The target was an HK97 gp10 family phage protein from Paenibacillus.

Target sequence: MSFRNGFKEYAEQMKRMTELVETETPTFVAQMGNRALAKTKKRTPVDQGLLRNGWRLSNVEREGDKWKVTLFNNTEYALYIEYGHRLVIGGKTKGRVKGRFMMTTSCKEVENEMPNHWMRFMRSLWKEAGSLD

Starting nanobody (the binder), numbered sequentially along the chain: QVQLQESGGGLVQAGGSLRLSCTTSGLTIIRKTMSWFRQAPGEEREFVGAIFGFSGTTDYADSVKGRFTISRDNAKNTFYLQMNSLKTEDTAVYYCAAGTGVYYRRPEDYKYWGQGTQVTVSS

Folding the sequences together gives this model.
Amino acid sequence: MSFRNGFKEYAEQMKRMTELVETETPTFVAQMGNRALAKTKKRTPVDQGLLRNGWRLSNVEREGDKWKVTLFNNTEYALYIEYGHRLVIGGKTKGRVKGRFMMTTSCKEVENEMPNHWMRFMRSLWKEAGSLD
Amino acid sequence: QVQLQESGGGLVQAGGSLRLSCTTSGLTIIRKTMSWFRQAPGEEREFVGAIFGFSGTTDYADSVKGRFTISRDNAKNTFYLQMNSLKTEDTAVYYCAAGTGVYYRRPEDYKYWGQGTQVTVSS
Repeated sequence: MSFRNGFKEYAEQMKRMTELVETETPTFVAQMGNRALAKTKKRTPVDQGLLRNGWRLSNVEREGDKWKVTLFNNTEYALYIEYGHRLVIGGKTKGRVKGRFMMTTSCKEVENEMPNHWMRFMRSLWKEAGSLD
Repeated sequence: QVQLQESGGGLVQAGGSLRLSCTTSGLTIIRKTMSWFRQAPGEEREFVGAIFGFSGTTDYADSVKGRFTISRDNAKNTFYLQMNSLKTEDTAVYYCAAGTGVYYRRPEDYKYWGQGTQVTVSS
């Protein structure tokens, strides 16, 4: 293999890599979303079955130059359990019940893990981009 | 071409164990959501469980939680369903499937399917 042939093979692998990143990144985002969902469900109190079963993910959506997925819960009281609420007795605020931060903590943990997962994802794509020749 | 092939089905006594395999070609399972479904005669396909790509996070139907375990061997492009404490109601054709979206509990969430393997649990 000549020097020019080796350079051409590398350039073709880079082109395929660019295409793979474009097409596969939404899948990576979906997987990170599902990890956050699973961690959030696990943190949800066992005696809160409606709350636990109420966690949802949006579709992966393109927003400008970014991919987005949203974790949410439609259960009426989810906000109070997540962020805490006032303790009201006799019409007066007497204190505050501390939030459980099921979603917030889980999303932070996934965010901290994401660079390692992203590196493994990119390595897998590079390997595929080179193996079709 | 993407191909998924199940194996390991058979006849087993209630309370017994069985391990199913799904061998794949034409895809890289670490980048996919891989799942098991089952279908009893006259029923619709029912979600059994899934494993998510790089994270390795799993989720299971309530009916099998604690009894079934999904695992994978990325080097062999194969994933597994370990079924313990089998019941007669677990009798079904078991299918493996591969998908890419955020939703994973319905058959329509999956693009690629195996042909199925029969599991029969006798009393």

All structures were computed, and every effect on binding reported here was a prediction, not a measurement.

Step 1 introduced I30→M and T33→I together in the binder's CDR1. The predicted effect was positive. Before and after, position 30 only grazed target Q31, R120 and S124, and position 33 only grazed target Q31. The visible changes lay elsewhere: binder F54 gained packing against target F28, M32 and H117 while losing its backbone hydrogen bond to R120 and its packing against S124, and binder S55 ceased to rest against target R35. Better seating of F54 among nonpolar side chains may explain the gain, but neither substitution could be credited separately. Both were carried forward in the new incumbent.

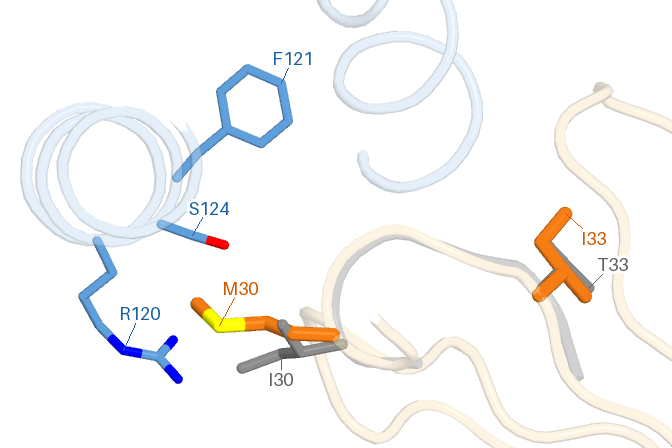
I30→M and T33→I near target R120, F121 and S124, with old side chains in gray, new ones in orange and target residues in blue. Dashes in these pictures mark polar contacts in a single prediction; the text follows the consensus of the predictions, so the two can differ.

Step 2 combined R31→E with I33→T in CDR1, and the predicted effect was strongly negative. In the incumbent, binder R31 formed salt bridges with target E24 and E128, lay against F121 and L125, and hydrogen-bonded to S124 and, through its backbone, to Q31. The variant could not be placed reliably on the target. A glutamate facing two acidic residues was a plausible cause, although the return to threonine at the peripheral position 33 may have contributed. Neither substitution was kept.

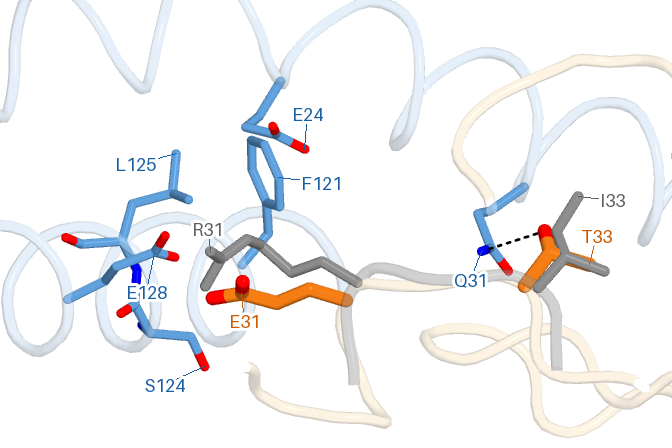
R31→E and I33→T, with target E24, Q31, F121 and E128.

In step 3, V102→P in CDR3 had a large negative predicted effect and was discarded. The valine had nestled against target A30, L57 and N59, with a backbone hydrogen bond to N34. No dependable binding geometry emerged for the variant. Proline restricts the backbone and lacks an amide hydrogen, so it may have distorted a loop that relied on close backbone contact.

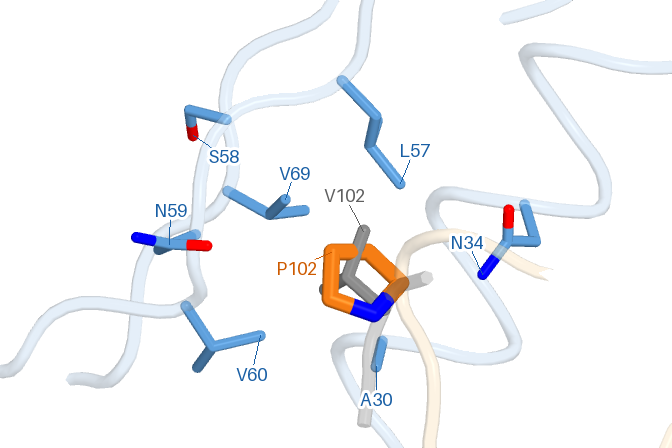
V102→P, with target A30, N34, L57 and N59.

Step 4 tested R31→T alone. Its predicted effect was sharply negative, and the incumbent stood. Threonine is uncharged and much too short to reproduce the arginine's salt bridges with target E24 and E128. The variant's placement was uncertain, suggesting that this design depended on the arginine and suffered even without the introduction of an opposing charge.

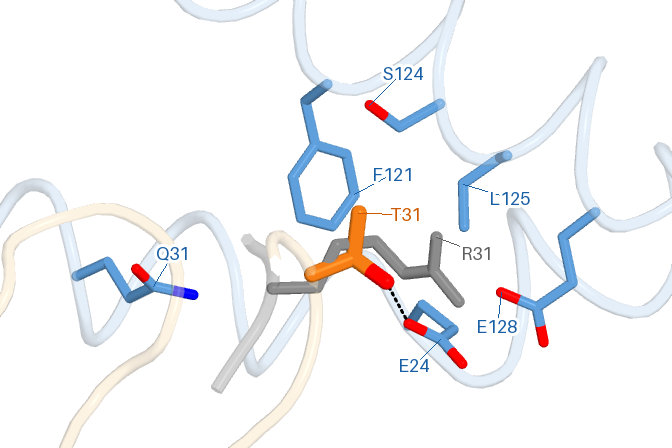
R31→T, with target E24, F121, L125 and E128.

R31→S followed in step 5, also with a strongly negative predicted effect. No trustworthy complex was obtained. Serine offers a hydroxyl group, but presumably neither the reach to the target's glutamates nor enough nonpolar surface to cover F121 and L125. The arginine was retained.

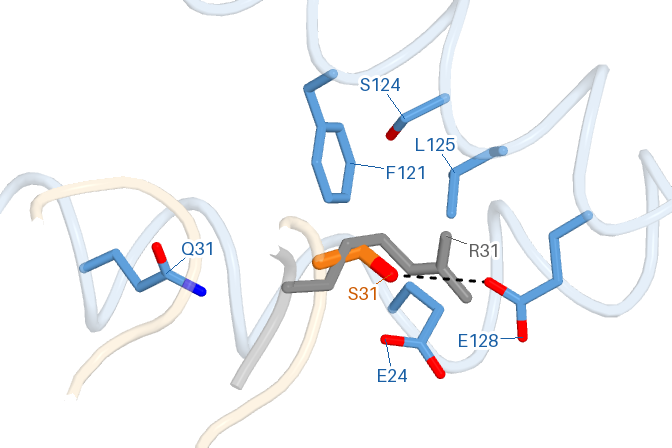
R31→S, with target E24, F121, S124 and E128.

For V102→D in step 6, the predicted effect was negative by a wide margin. The binder's position on the target became unresolved. Aspartate would have put a charge where valine met the nonpolar side chains of target A30 and L57, and the cost of shedding water there was a likely liability. The incumbent was unchanged.

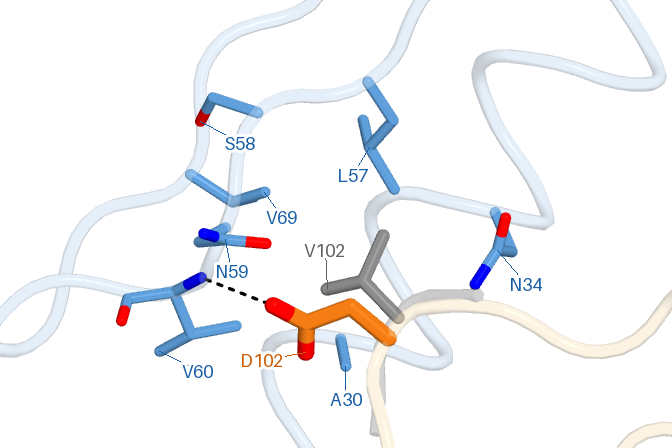
V102→D, with target A30, N34, L57 and V69.

Step 7 made the substitution V102→I. The predicted effect was again strongly negative, and valine stayed. Isoleucine preserves valine's branching and hydrophobicity while adding a single carbon, yet it yielded no reliable arrangement of the two chains. The contacts did not explain so large a loss. One reading of all three substitutions at this position was that the space beside target A30, L57 and N59 demanded a close match in size and shape as well as nonpolar character.

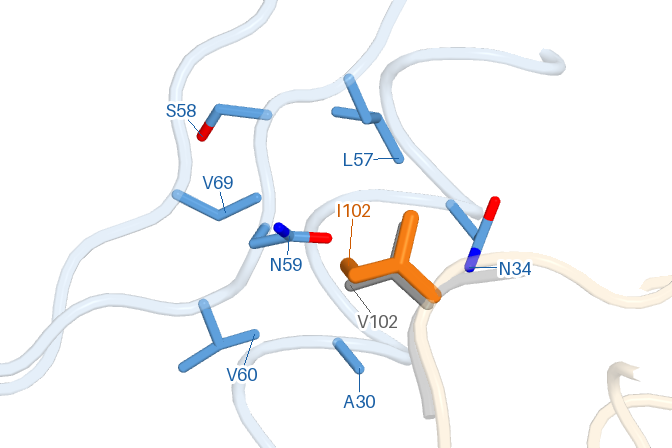
V102→I, with target A30, L57, N59 and V69.

Step 8 paired R31→P in CDR1 with T100→I in CDR3, giving a large negative predicted effect. The variant lacked a credible docked structure. Proline removed the charge that had paired with target E24 and E128 and may also have bent the loop, whereas binder T100 had only brushed target T27 and A30. Given the earlier results, loss of the arginine could have sufficed, leaving the effect of T100→I unknown. Both were dropped.

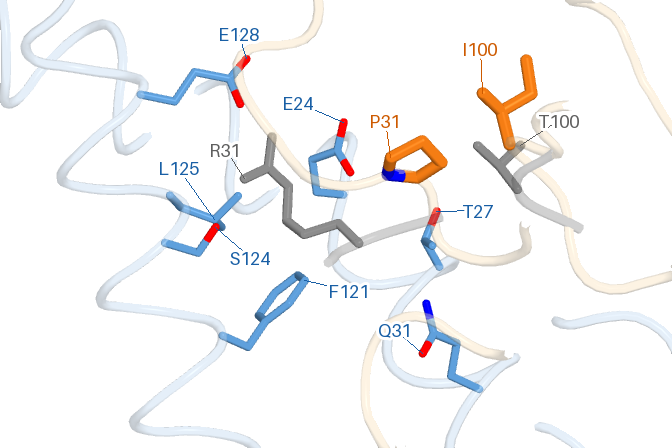
R31→P and T100→I, with the variant laid onto the earlier design's pose beside target E24, T27 and E128.

In step 9, I33→R in CDR1 was combined with F52→N in CDR2. The predicted effect of the pair was strongly negative. Binder F52 had rested against target Q31 and N34, and binder I33 had made glancing contact with Q31. With no well-defined complex to inspect, the loss could have reflected removal of the aromatic surface, insertion of a long charged side chain, or both. The incumbent remained in place.

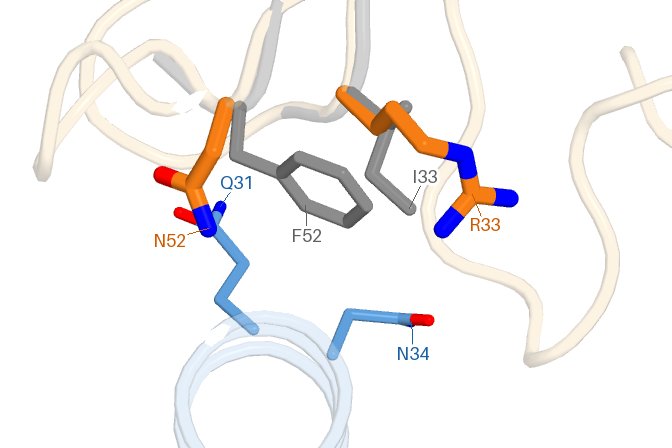
I33→R and F52→N, with the variant superposed on the earlier design's pose beside target Q31 and N34.

Step 10 introduced S55→D in CDR2, for which the predicted effect was positive. The serine had merely skirted target Q31, M32 and R35. The aspartate settled against R35 and formed a salt bridge with it, so the gain probably came from giving this basic residue a complementary charge. The variant became the incumbent.

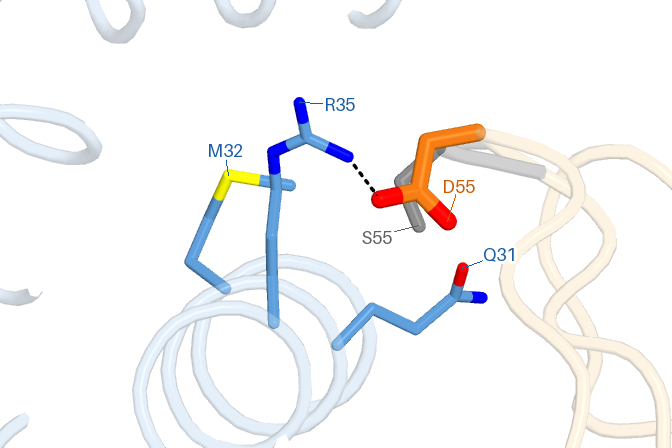
S55→D, with target Q31, M32 and R35.

I33→S, tested in step 11, had a strongly negative predicted effect and was not adopted. The variant could not be positioned with any certainty, although the isoleucine had been only marginally in contact with target Q31. Direct contacts therefore offered little explanation. Since threonine had supported a complex in the starting design, a β-branched side chain here may have helped hold the binder's loops in shape.

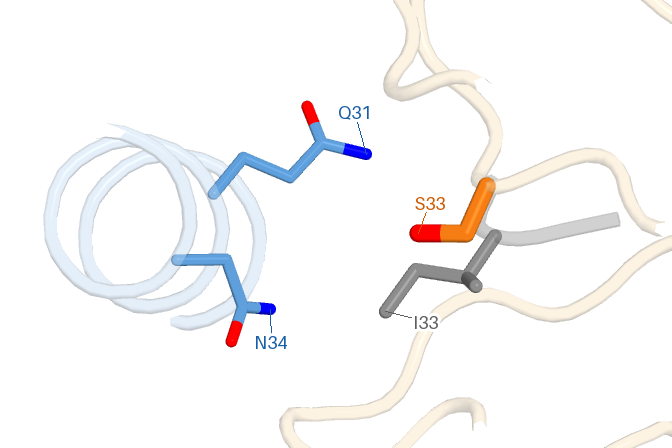
I33→S, with target Q31 and N34.

Step 12 joined R31→G to D55→E, and a large negative effect was predicted. No convincing binding mode was found. Glycine eliminated the side chain that had linked target E24 and E128, while glutamate kept the charge at binder position 55 but lengthened the partner of target R35. The missing arginine was the likelier cause, though the two effects were not separated. Neither substitution was carried forward.

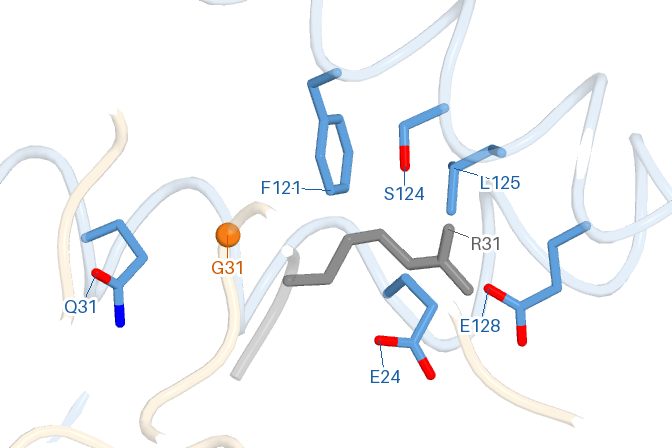
R31→G, with target E24, F121, L125 and E128.

In step 13, P107→A in CDR3 was predicted to be essentially neutral. Neither proline nor alanine made persistent contact with the target, and the result suggested that the loop did not need proline's rigidity at this point. The incumbent kept P107.

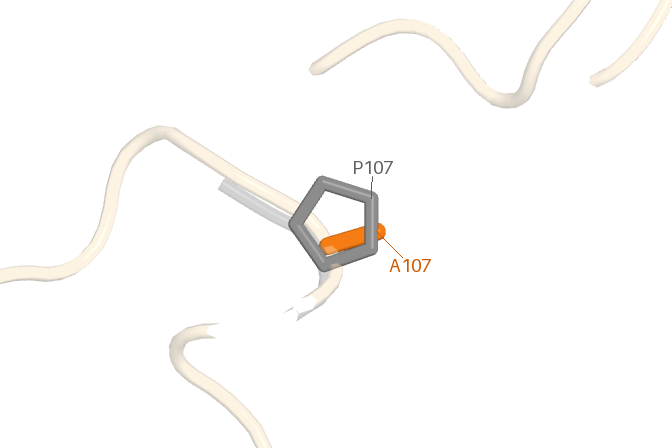
P107→A, with no target residue close enough to be drawn.

Step 14 made the substitution F54→I in CDR2. The predicted effect was strongly positive. Phenylalanine had lain against target F28, M32, H117, R120 and F121. Isoleucine gave up R120, kept the others, and added packing against target Q31 while preserving the backbone hydrogen bond to it. Nearby, binder I33 closed onto Q31, binder R31 gained packing against target S124, and a backbone hydrogen bond to Q31 appeared at binder G53 as one was lost at binder K32. The smaller, branched side chain probably fitted this largely hydrophobic pocket better than the ring, letting neighbouring residues draw closer. This variant replaced the incumbent.

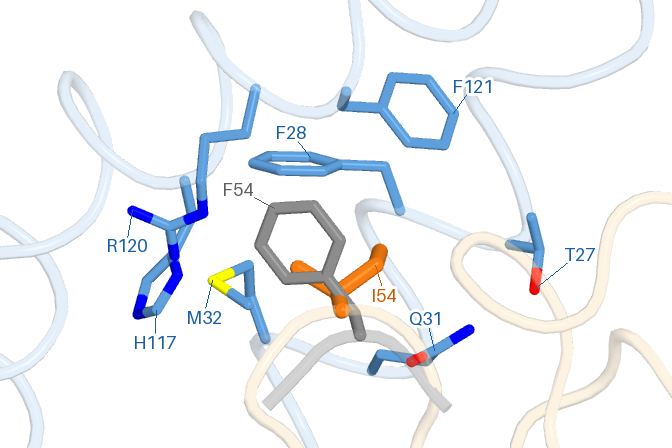
F54→I, with target F28, Q31, M32, H117 and F121.

Step 15 tested F52→Y, whose predicted effect was negative. Tyrosine stayed against target N34 but lost the phenylalanine's packing against Q31, while binder T57 gained a hydrogen bond to target R35. The added hydroxyl may have shifted the ring away from Q31, at a cost that the new bond did not repay. Phenylalanine was retained.

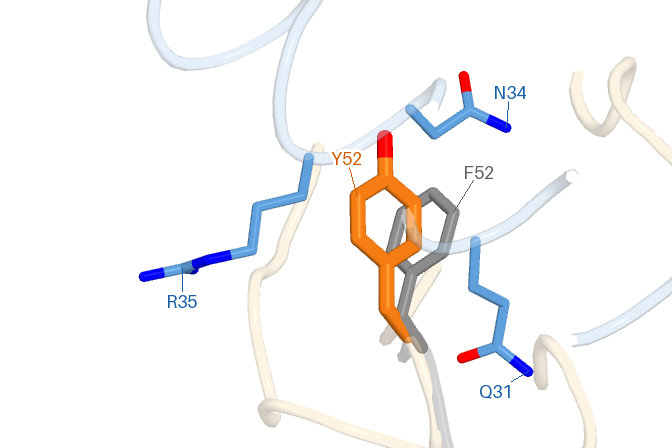
F52→Y, with target Q31, N34 and R35.

For R31→Y in step 16, the predicted effect was negative, and the incumbent held. Tyrosine preserved the packing against target F121 and L125 and the backbone hydrogen bond to Q31. It also leaned against E24 and hydrogen-bonded to E128, but the salt bridges and the contacts with S124 disappeared. A large neutral side chain thus appeared able to occupy the site without making up for arginine's charge.

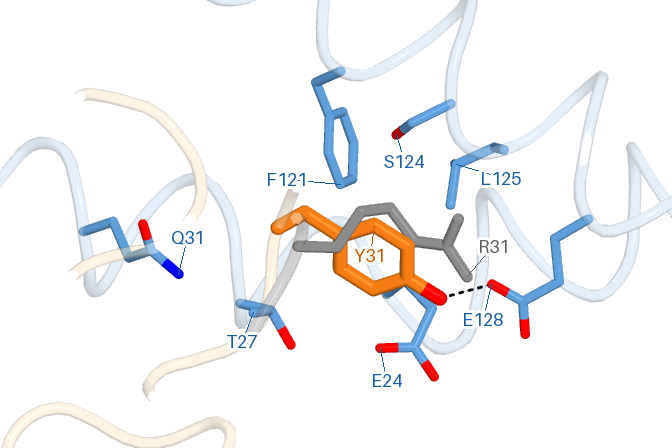
R31→Y, with target E24, F121, L125 and E128.

Step 17 applied R31→T to the current incumbent. The predicted effect was negative, though less severe than in step 4. Threonine kept only the backbone hydrogen bond to target Q31 and the packing against F121, and binder I54 lost its contact with target M32. A defined complex survived this time, perhaps because D55 and I54, both acquired since step 4, made the interface less dependent on the arginine. R31 was nevertheless kept.

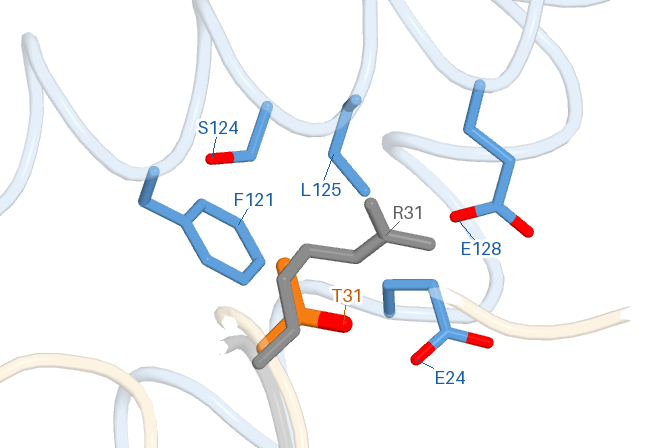
R31→T, with target E24, F121, S124 and E128.

In step 18, G101→T in CDR3 produced no appreciable predicted effect. Glycine and threonine each made only light contact with target A30, so the added side chain was apparently accommodated without finding a useful partner. The incumbent was left as it was.

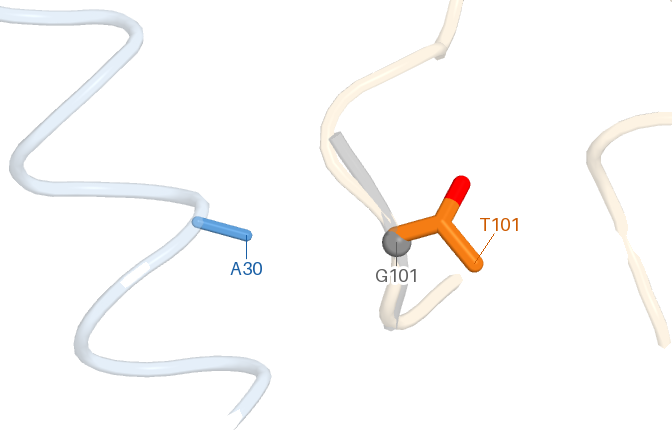
G101→T, with target A30.

The best design overall was the one obtained in step 14, carrying I30→M, T33→I, F54→I and S55→D. Its predicted binding was far better than that of the starting nanobody, and its interface was modelled with confidence.

Sequence of the best design: QVQLQESGGGLVQAGGSLRLSCTTSGLTIMRKIMSWFRQAPGEEREFVGAIFGIDGTTDYADSVKGRFTISRDNAKNTFYLQMNSLKTEDTAVYYCAAGTGVYYRRPEDYKYWGQGTQVTVSS

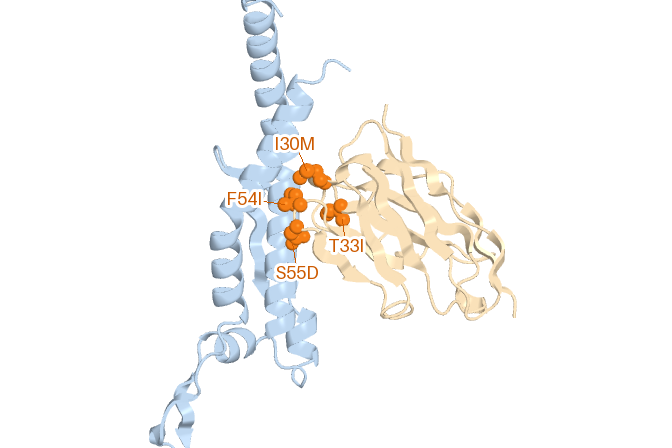
The whole final complex, with the target in pale blue, the binder in pale orange and side chains that differ from the start as orange spheres.

Taken together, the predictions favored a binder with nonpolar side chains fitted closely to the target's helices and complementary charges beside them. At binder position 31 they favored arginine, whose charge paired with target E24 and E128 while its long side chain lay against F121, S124 and L125; binder K32 also formed a salt bridge with E24. At position 54 they favored isoleucine over phenylalanine in the pocket formed by target F28, Q31, M32, H117 and F121, and at position 55 an aspartate facing target R35. Target Q31 was a hub, hydrogen-bonded to the backbone of binder R31, G53 and I54 and flanked by binder I33 and F52. In CDR3, valine was preferred at position 102, against target A30, L57 and N59. The neighbouring binder residues T100, Y103 and Y104 engaged target T27, L57 and N59, and N34, respectively, although none was varied alone.

The predictions argued against replacing binder R31 with shorter or uncharged residues, against proline, aspartate or even isoleucine at position 102, against serine at position 33, and against tyrosine at position 52. Positions 101 and 107 each tolerated the substitution tried but offered no predicted gain.